# Shaping a minibinder for UPF0235 protein EOO59_01235

A phenylalanine on a strand, just past a short loop rich in small residues, marks this site on the target, UPF0235 protein EOO59_01235 from Cytophagales.

Target sequence: MTLHLHAKPNARRNQLLPGPDGRWTVRLAAPPQAGQANAELLAFLAGVFGVPKRDVQLLSGHAAPFKKVEIRGLSDEAGTQLLARYGP

Starting binder, 81 residues: SEEELGEEELEEVEAMIDEMAEELKNMGYPYSRSEIERLKRIARRDRRKMRKVVAEYWDFFEDQRDEAFKRFLKRFLRVLQ

The two are predicted to dock like this:
Amino acid sequence: MTLHLHAKPNARRNQLLPGPDGRWTVRLAAPPQAGQANAELLAFLAGVFGVPKRDVQLLSGHAAPFKKVEIRGLSDEAGTQLLARYGP
Amino acid sequence: SEEELGEEELEEVEAMIDEMAEELKNMGYPYSRSEIERLKRIARRDRRKMRKVVAEYWDFFEDQRDEAFKRFLKRFLRVLQ
């Protein structure tokens, strides 16, 4: 499953929130520098989807706040159902 | 930084950052003042990193139906080459 995320670092806590056009906003309790927000993002999403961290991969957005993330070991249907818990 | 923009180029790039932020806001992706200033600091210090950032925006928005925004990002990348 591939997620399109708008990352917001320097947040008080990690949060997954709906965004425009079936995309998501992720608030991260980490600074943006030195890959810290990226590491926090991958760990947070592993927890959300109940997969090992090695199954969460940043495909693009290493320097930009707009991220594409792959979640392995999960069907698109199962991932969509999990995401519905965070939607409106 | 090894790759710096000239003063005239930097003024153009900073204006393009402001334009990009406004378009993203209209598309539902608001940018804070601090996020905009962070992008401008990258552009001032590291042209290569700024180009990578804009290229990642292009990649993320490749399926966007609004062709004007995609044409803008392509033009932005050319300025940063």

Structures and outcomes alike are computed rather than measured, reflecting how a model judges each mutant's predicted interface. Each mutant is made from the reference, the best binder so far, and compared with it.

## 1. P30I, E56D and F61L

Binder Pro30 hydrogen-bonds through its backbone to target Lys8, Glu56 bonds to the target backbone at His62, Ala63 and Ala64, and Phe61 touches target Phe66. How does replacing all three fare?

It is predicted to fare far worse, with no reliable bound arrangement. The loss cannot be assigned to any one replacement.

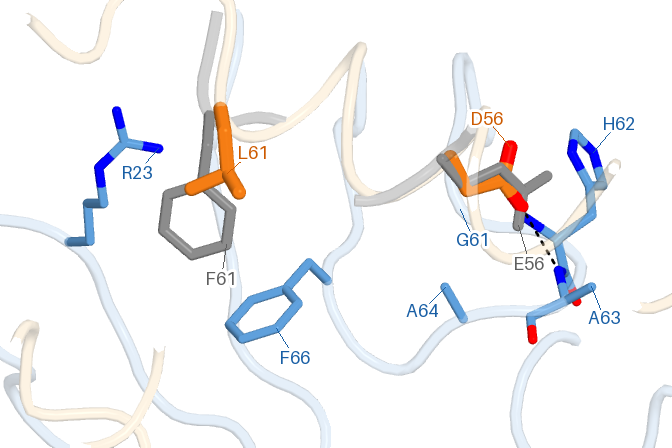
E56D and F61L near target Arg23, Gly61 to Ala64 and Phe66, with old side chains gray, new ones orange and target residues blue. Here and below, any dashes link polar atoms that lie close in one sampled model; a bond that most other predictions lack is treated as absent in the text.

## 2. E56L

Glu56, on binder helix 3, rests against target Gly61, Ala63 and Ala64 while bonding to that loop's backbone. Does leucine here give tighter binding?

No, predicted binding is far weaker, and the binder finds no convincing placement. Leucine's side chain cannot form hydrogen bonds, which probably leaves the loop unanchored.

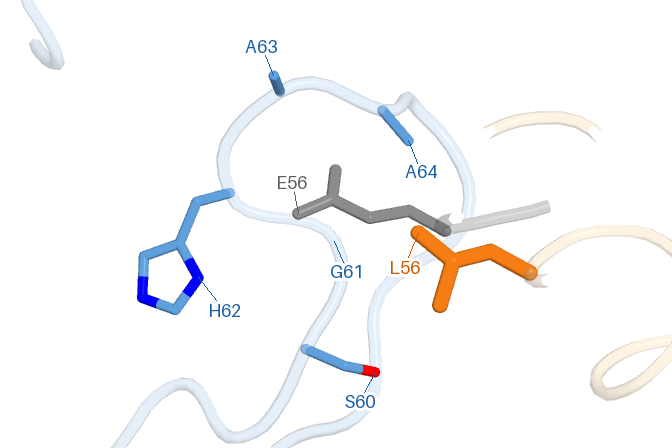
E56L beside target Ser60 to Ala64.

## 3. Y31L

Tyr31, in a binder loop, leans on target Phe66. How should a mutant with leucine there rank?

Far above the reference in predicted binding, so Y31L is carried forward. Leu31 still touches Phe66. Binder Tyr29, Glu35 and Arg38 gain contacts with target Asp21, Pro65 and Ala63 respectively, while the bonds to target Lys8 and Tyr29's bond to target Arg23 disappear. The smaller side chain may let the binder settle better around Phe66.

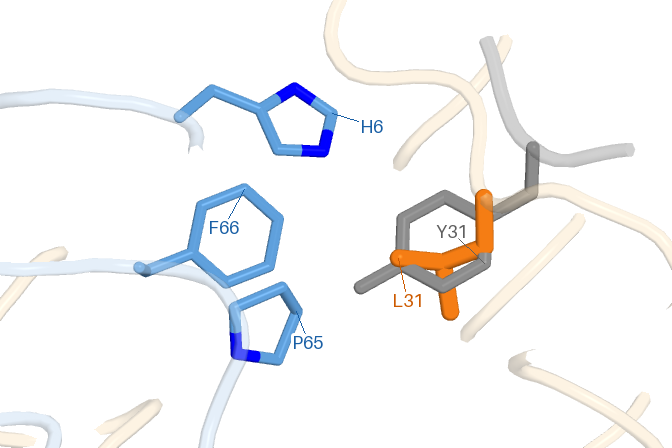
Y31L with target His6, Pro65 and Phe66.

## 4. E56T

In the new reference, binder Glu56 still bonds to the target backbone from His62 to Ala64. How does threonine fare in its place?

Far worse, by prediction. Thr56 only grazes target Gly61 and Ala64, and the binder loses links to target Ser60 and Lys68. Threonine is polar but probably too short to reach the same partners.

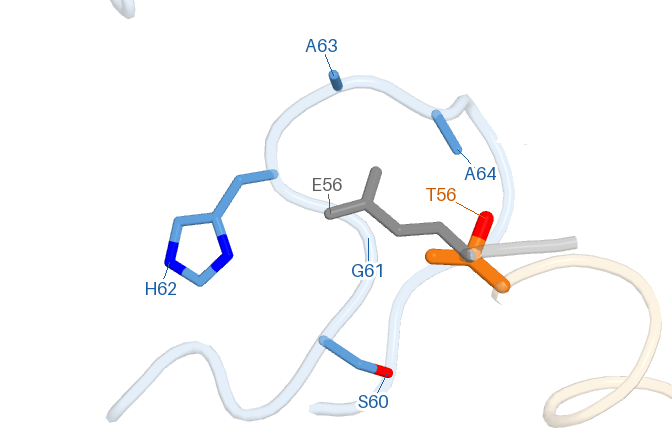
E56T beside target Ser60 to Ala64.

## 5. L24F

Leu24, on binder helix 1, sits against target Phe66. Does phenylalanine here tighten binding?

No, modelled binding is much weaker, and no dependable complex emerges. A rigid ring may crowd the other binder residues gathered around Phe66.

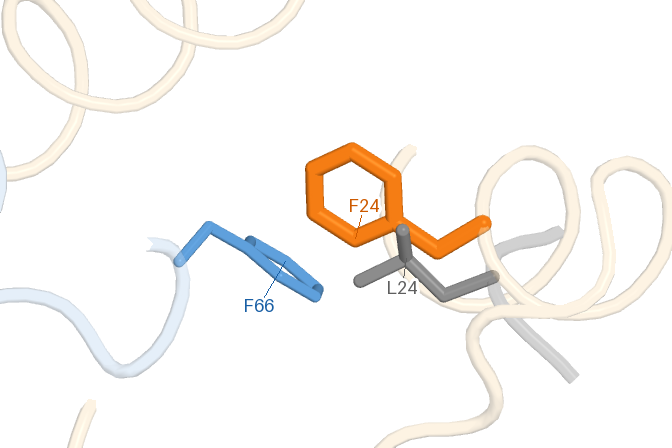
L24F next to target Phe66.

## 6. L24Y, E56Q and Q64H

Binder Leu24 touches target Phe66, Glu56 holds the target loop, and Gln64 hydrogen-bonds to target Asp21. Where should this triple mutant rank?

Far below the reference in the prediction, with its placement uncertain. Bulk at position 24 or lost charge at 56 could contribute, but their effects cannot be separated.

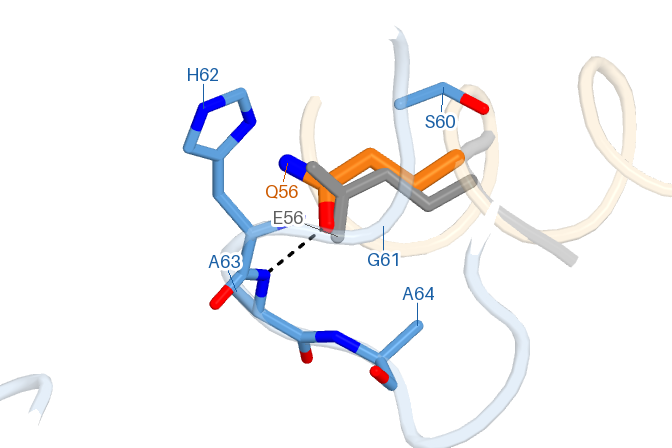
E56Q beside target Ser60 to Ala64.

## 7. Y57F

Tyr57, on binder helix 3, lies across target Ala64, Pro65 and Phe66. How does the binder fare without its hydroxyl?

It is predicted to fare far worse and has no trustworthy bound position. The hydroxyl seems to matter, although Tyr57's packing contacts do not explain why.

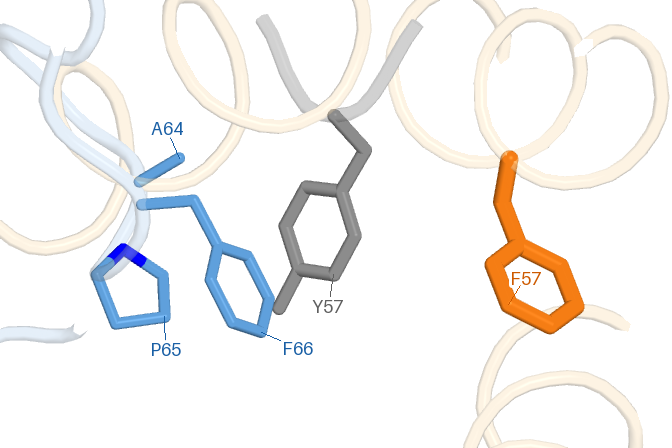
Y57F laid onto the reference's pose, with target Ala64, Pro65 and Phe66.

## 8. E56N

Binder Glu56 reaches the target loop's backbone with a carboxylate. Does asparagine's shorter, neutral amide bind more tightly?

No, far less tightly in the model. Asn56 touches target Ala64 but makes none of the loop hydrogen bonds, and binder Asp59 loses its bond to target Ser60. Glutamate's combined reach and charge probably suit this loop.

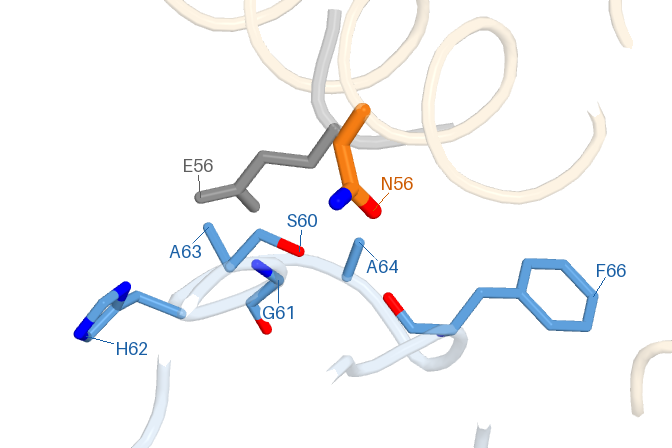
E56N with target Ser60 to Ala64 and Phe66.

## 9. V53M

Val53, on binder helix 3, meets target Ala63. How should the longer methionine rank?

Far below the reference in computed binding. Met53 still meets Ala63, but the three contacts that arrived with Y31L vanish and a bond to target Lys8 returns. The extra length may shift the binder's seating.

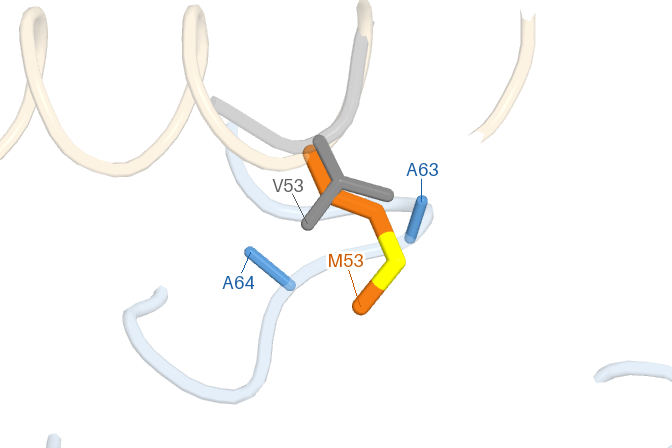
V53M against target Ala63 and Ala64.

## 10. V53F

Binder Val53 offers target Ala63 a compact, branched side chain. How does an aromatic ring fare there?

The prediction is far worse. Phe53 keeps the contact, but hydrogen bonds from binder Tyr29 to target Asp21 and binder Phe60 to target Arg23 are lost. Both larger replacements suggest that space here is limited.

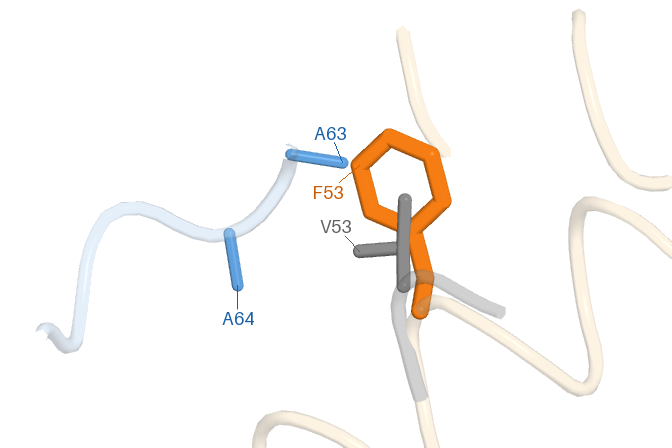
V53F against target Ala63 and Ala64.

## 11. Y57K

Binder Tyr57 covers target Ala64, Pro65 and Phe66. Does lysine in its place give tighter binding?

No, expected binding is far weaker, with no well-defined complex. A flexible, charged chain probably suits this nonpolar patch poorly. Taken with Y57F, this suggests that the whole tyrosine matters.

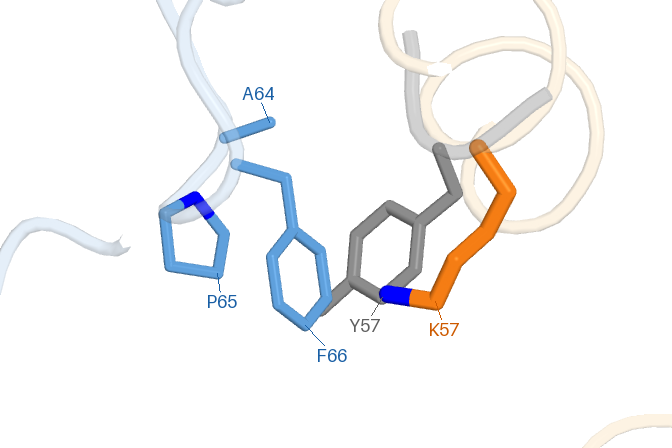
Y57K with target Ala64, Pro65 and Phe66.

## 12. Q64S

Gln64, in the binder loop after helix 3, hydrogen-bonds to target Asp21. Where should serine rank?

Above the reference in predicted binding, so Q64S is kept. Ser64 only brushes target Arg23. Binder Tyr29 now rests on Arg23 and binder Asp59 on target Ser60, though some hydrogen bonds to Asp21 and Arg23 go. A smaller residue may ease packing nearby, but the contacts give no clear cause.

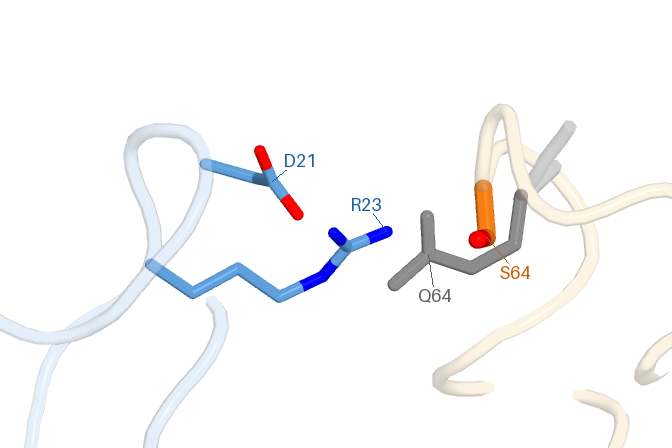
Q64S near target Asp21 and Arg23.

## 13. E23M, M50V and D66H

Binder Glu23 on helix 1, Met50 on helix 3 and Asp66 in a loop make no lasting target contact. How does replacing them together fare?

It is predicted to fare better, and all three join the reference. Met23 and Val50 stay off the interface, while binder His66 touches and hydrogen-bonds to target Asp21. Binder Tyr29 regains its Asp21 bond, although a salt bridge to target Lys68 is lost. Trading an acid near Asp21 for a hydrogen-bond donor plausibly helps, but no mutant isolates D66H.

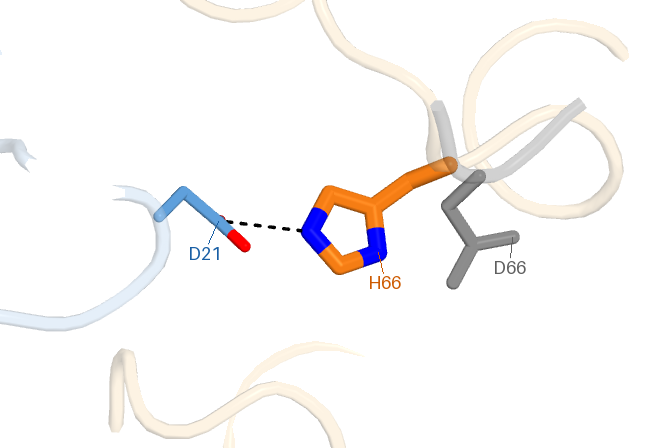
D66H beside target Asp21.

## 14. Y29E, E35Y and D63N

Binder Tyr29 contacts target His6, Pro20, Asp21 and Phe66, Glu35 touches target Pro65, and Asp63 forms a salt bridge with target Arg23. Does this mutant bind more tightly?

No, less tightly by prediction. Glu29 bonds to His6 and pairs with Arg23, Tyr35 stays on Pro65, and Asn63 loses steady contact. Losing Tyr29's ring or Asp63's charge may outweigh the new bonds, though neither is tested alone.

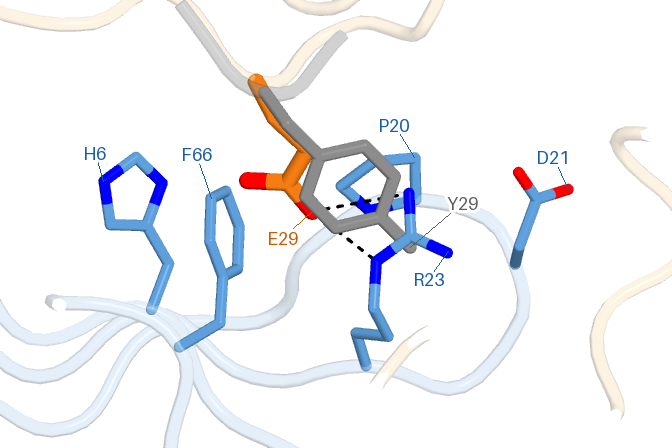
Y29E among target His6, Pro20, Asp21, Arg23 and Phe66.

## 15. R38E

Arg38, on binder helix 2, hydrogen-bonds to the backbone of target Ala63. How should reversing its charge rank?

About level in predicted binding, so the reference stays. Glu38 has no stable target partner, and binder Val53 slips off Ala63. The arginine's bond appears dispensable.

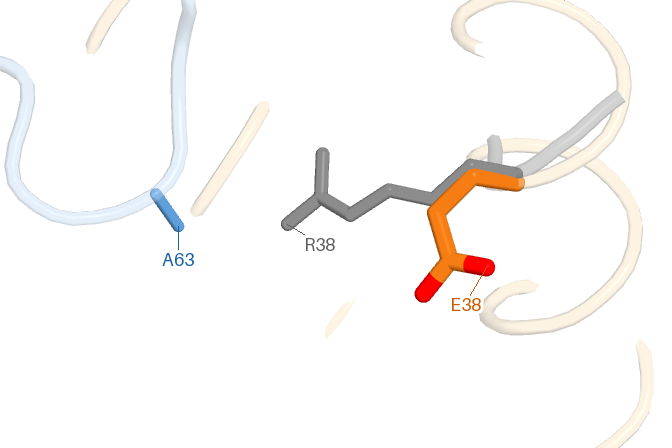
R38E near target Ala63.

## 16. V79F

Val79, on binder helix 4, makes no persistent target contact. How does phenylalanine fare there?

About equally in the prediction, and the replacement is not kept. Phe79 also stays clear of the target, which probably explains the indifference.

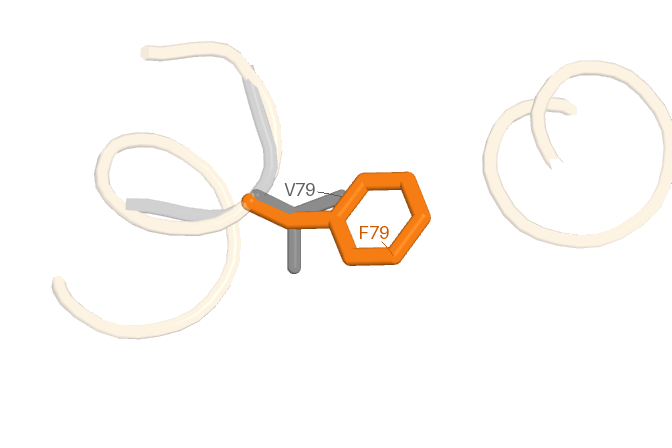
V79F, with no target residue close enough to draw.

## What this target wants

The best design is mutant 13, which carries E23M, Y31L, M50V, Q64S and D66H. Its interface is confidently modelled, and its predicted binding is far better than the starting binder's.

Final sequence: SEEELGEEELEEVEAMIDEMAEMLKNMGYPLSRSEIERLKRIARRDRRKVRKVVAEYWDFFEDSRHEAFKRFLKRFLRVLQ

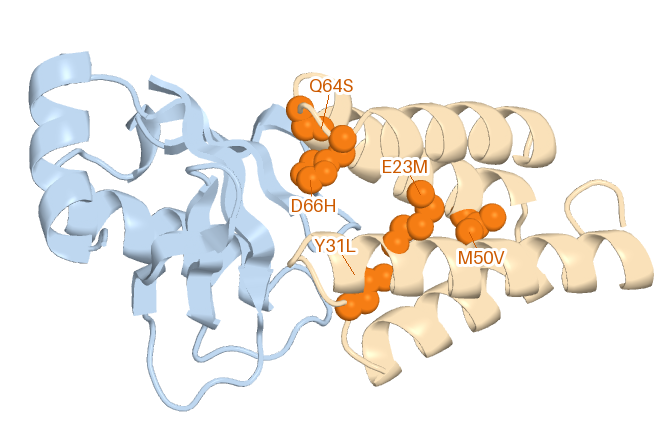
The final complex, with the target pale blue, the binder pale orange and side chains that differ from the start as orange spheres.

The predictions favor glutamate at binder position 56, bonding to the target backbone from Gly61 to Ala64, flanked by compact Val53 and an intact Tyr57. Around target Phe66, they favor leucines at binder positions 24 and 31, alongside the rings of Tyr29, Phe60 and Phe61, whose individual contributions are untested.

At the polar edge, the favored binder has a small serine at position 64, and its Asp59, Asp63 and His66 meet target Ser60, Arg23 and Asp21 respectively. Binder positions 38 and 79 tolerate the replacements tried. The predictions argue against shorter or nonpolar residues at 56, extra bulk at 24 or 53, tyrosine at 31, and phenylalanine or lysine at 57.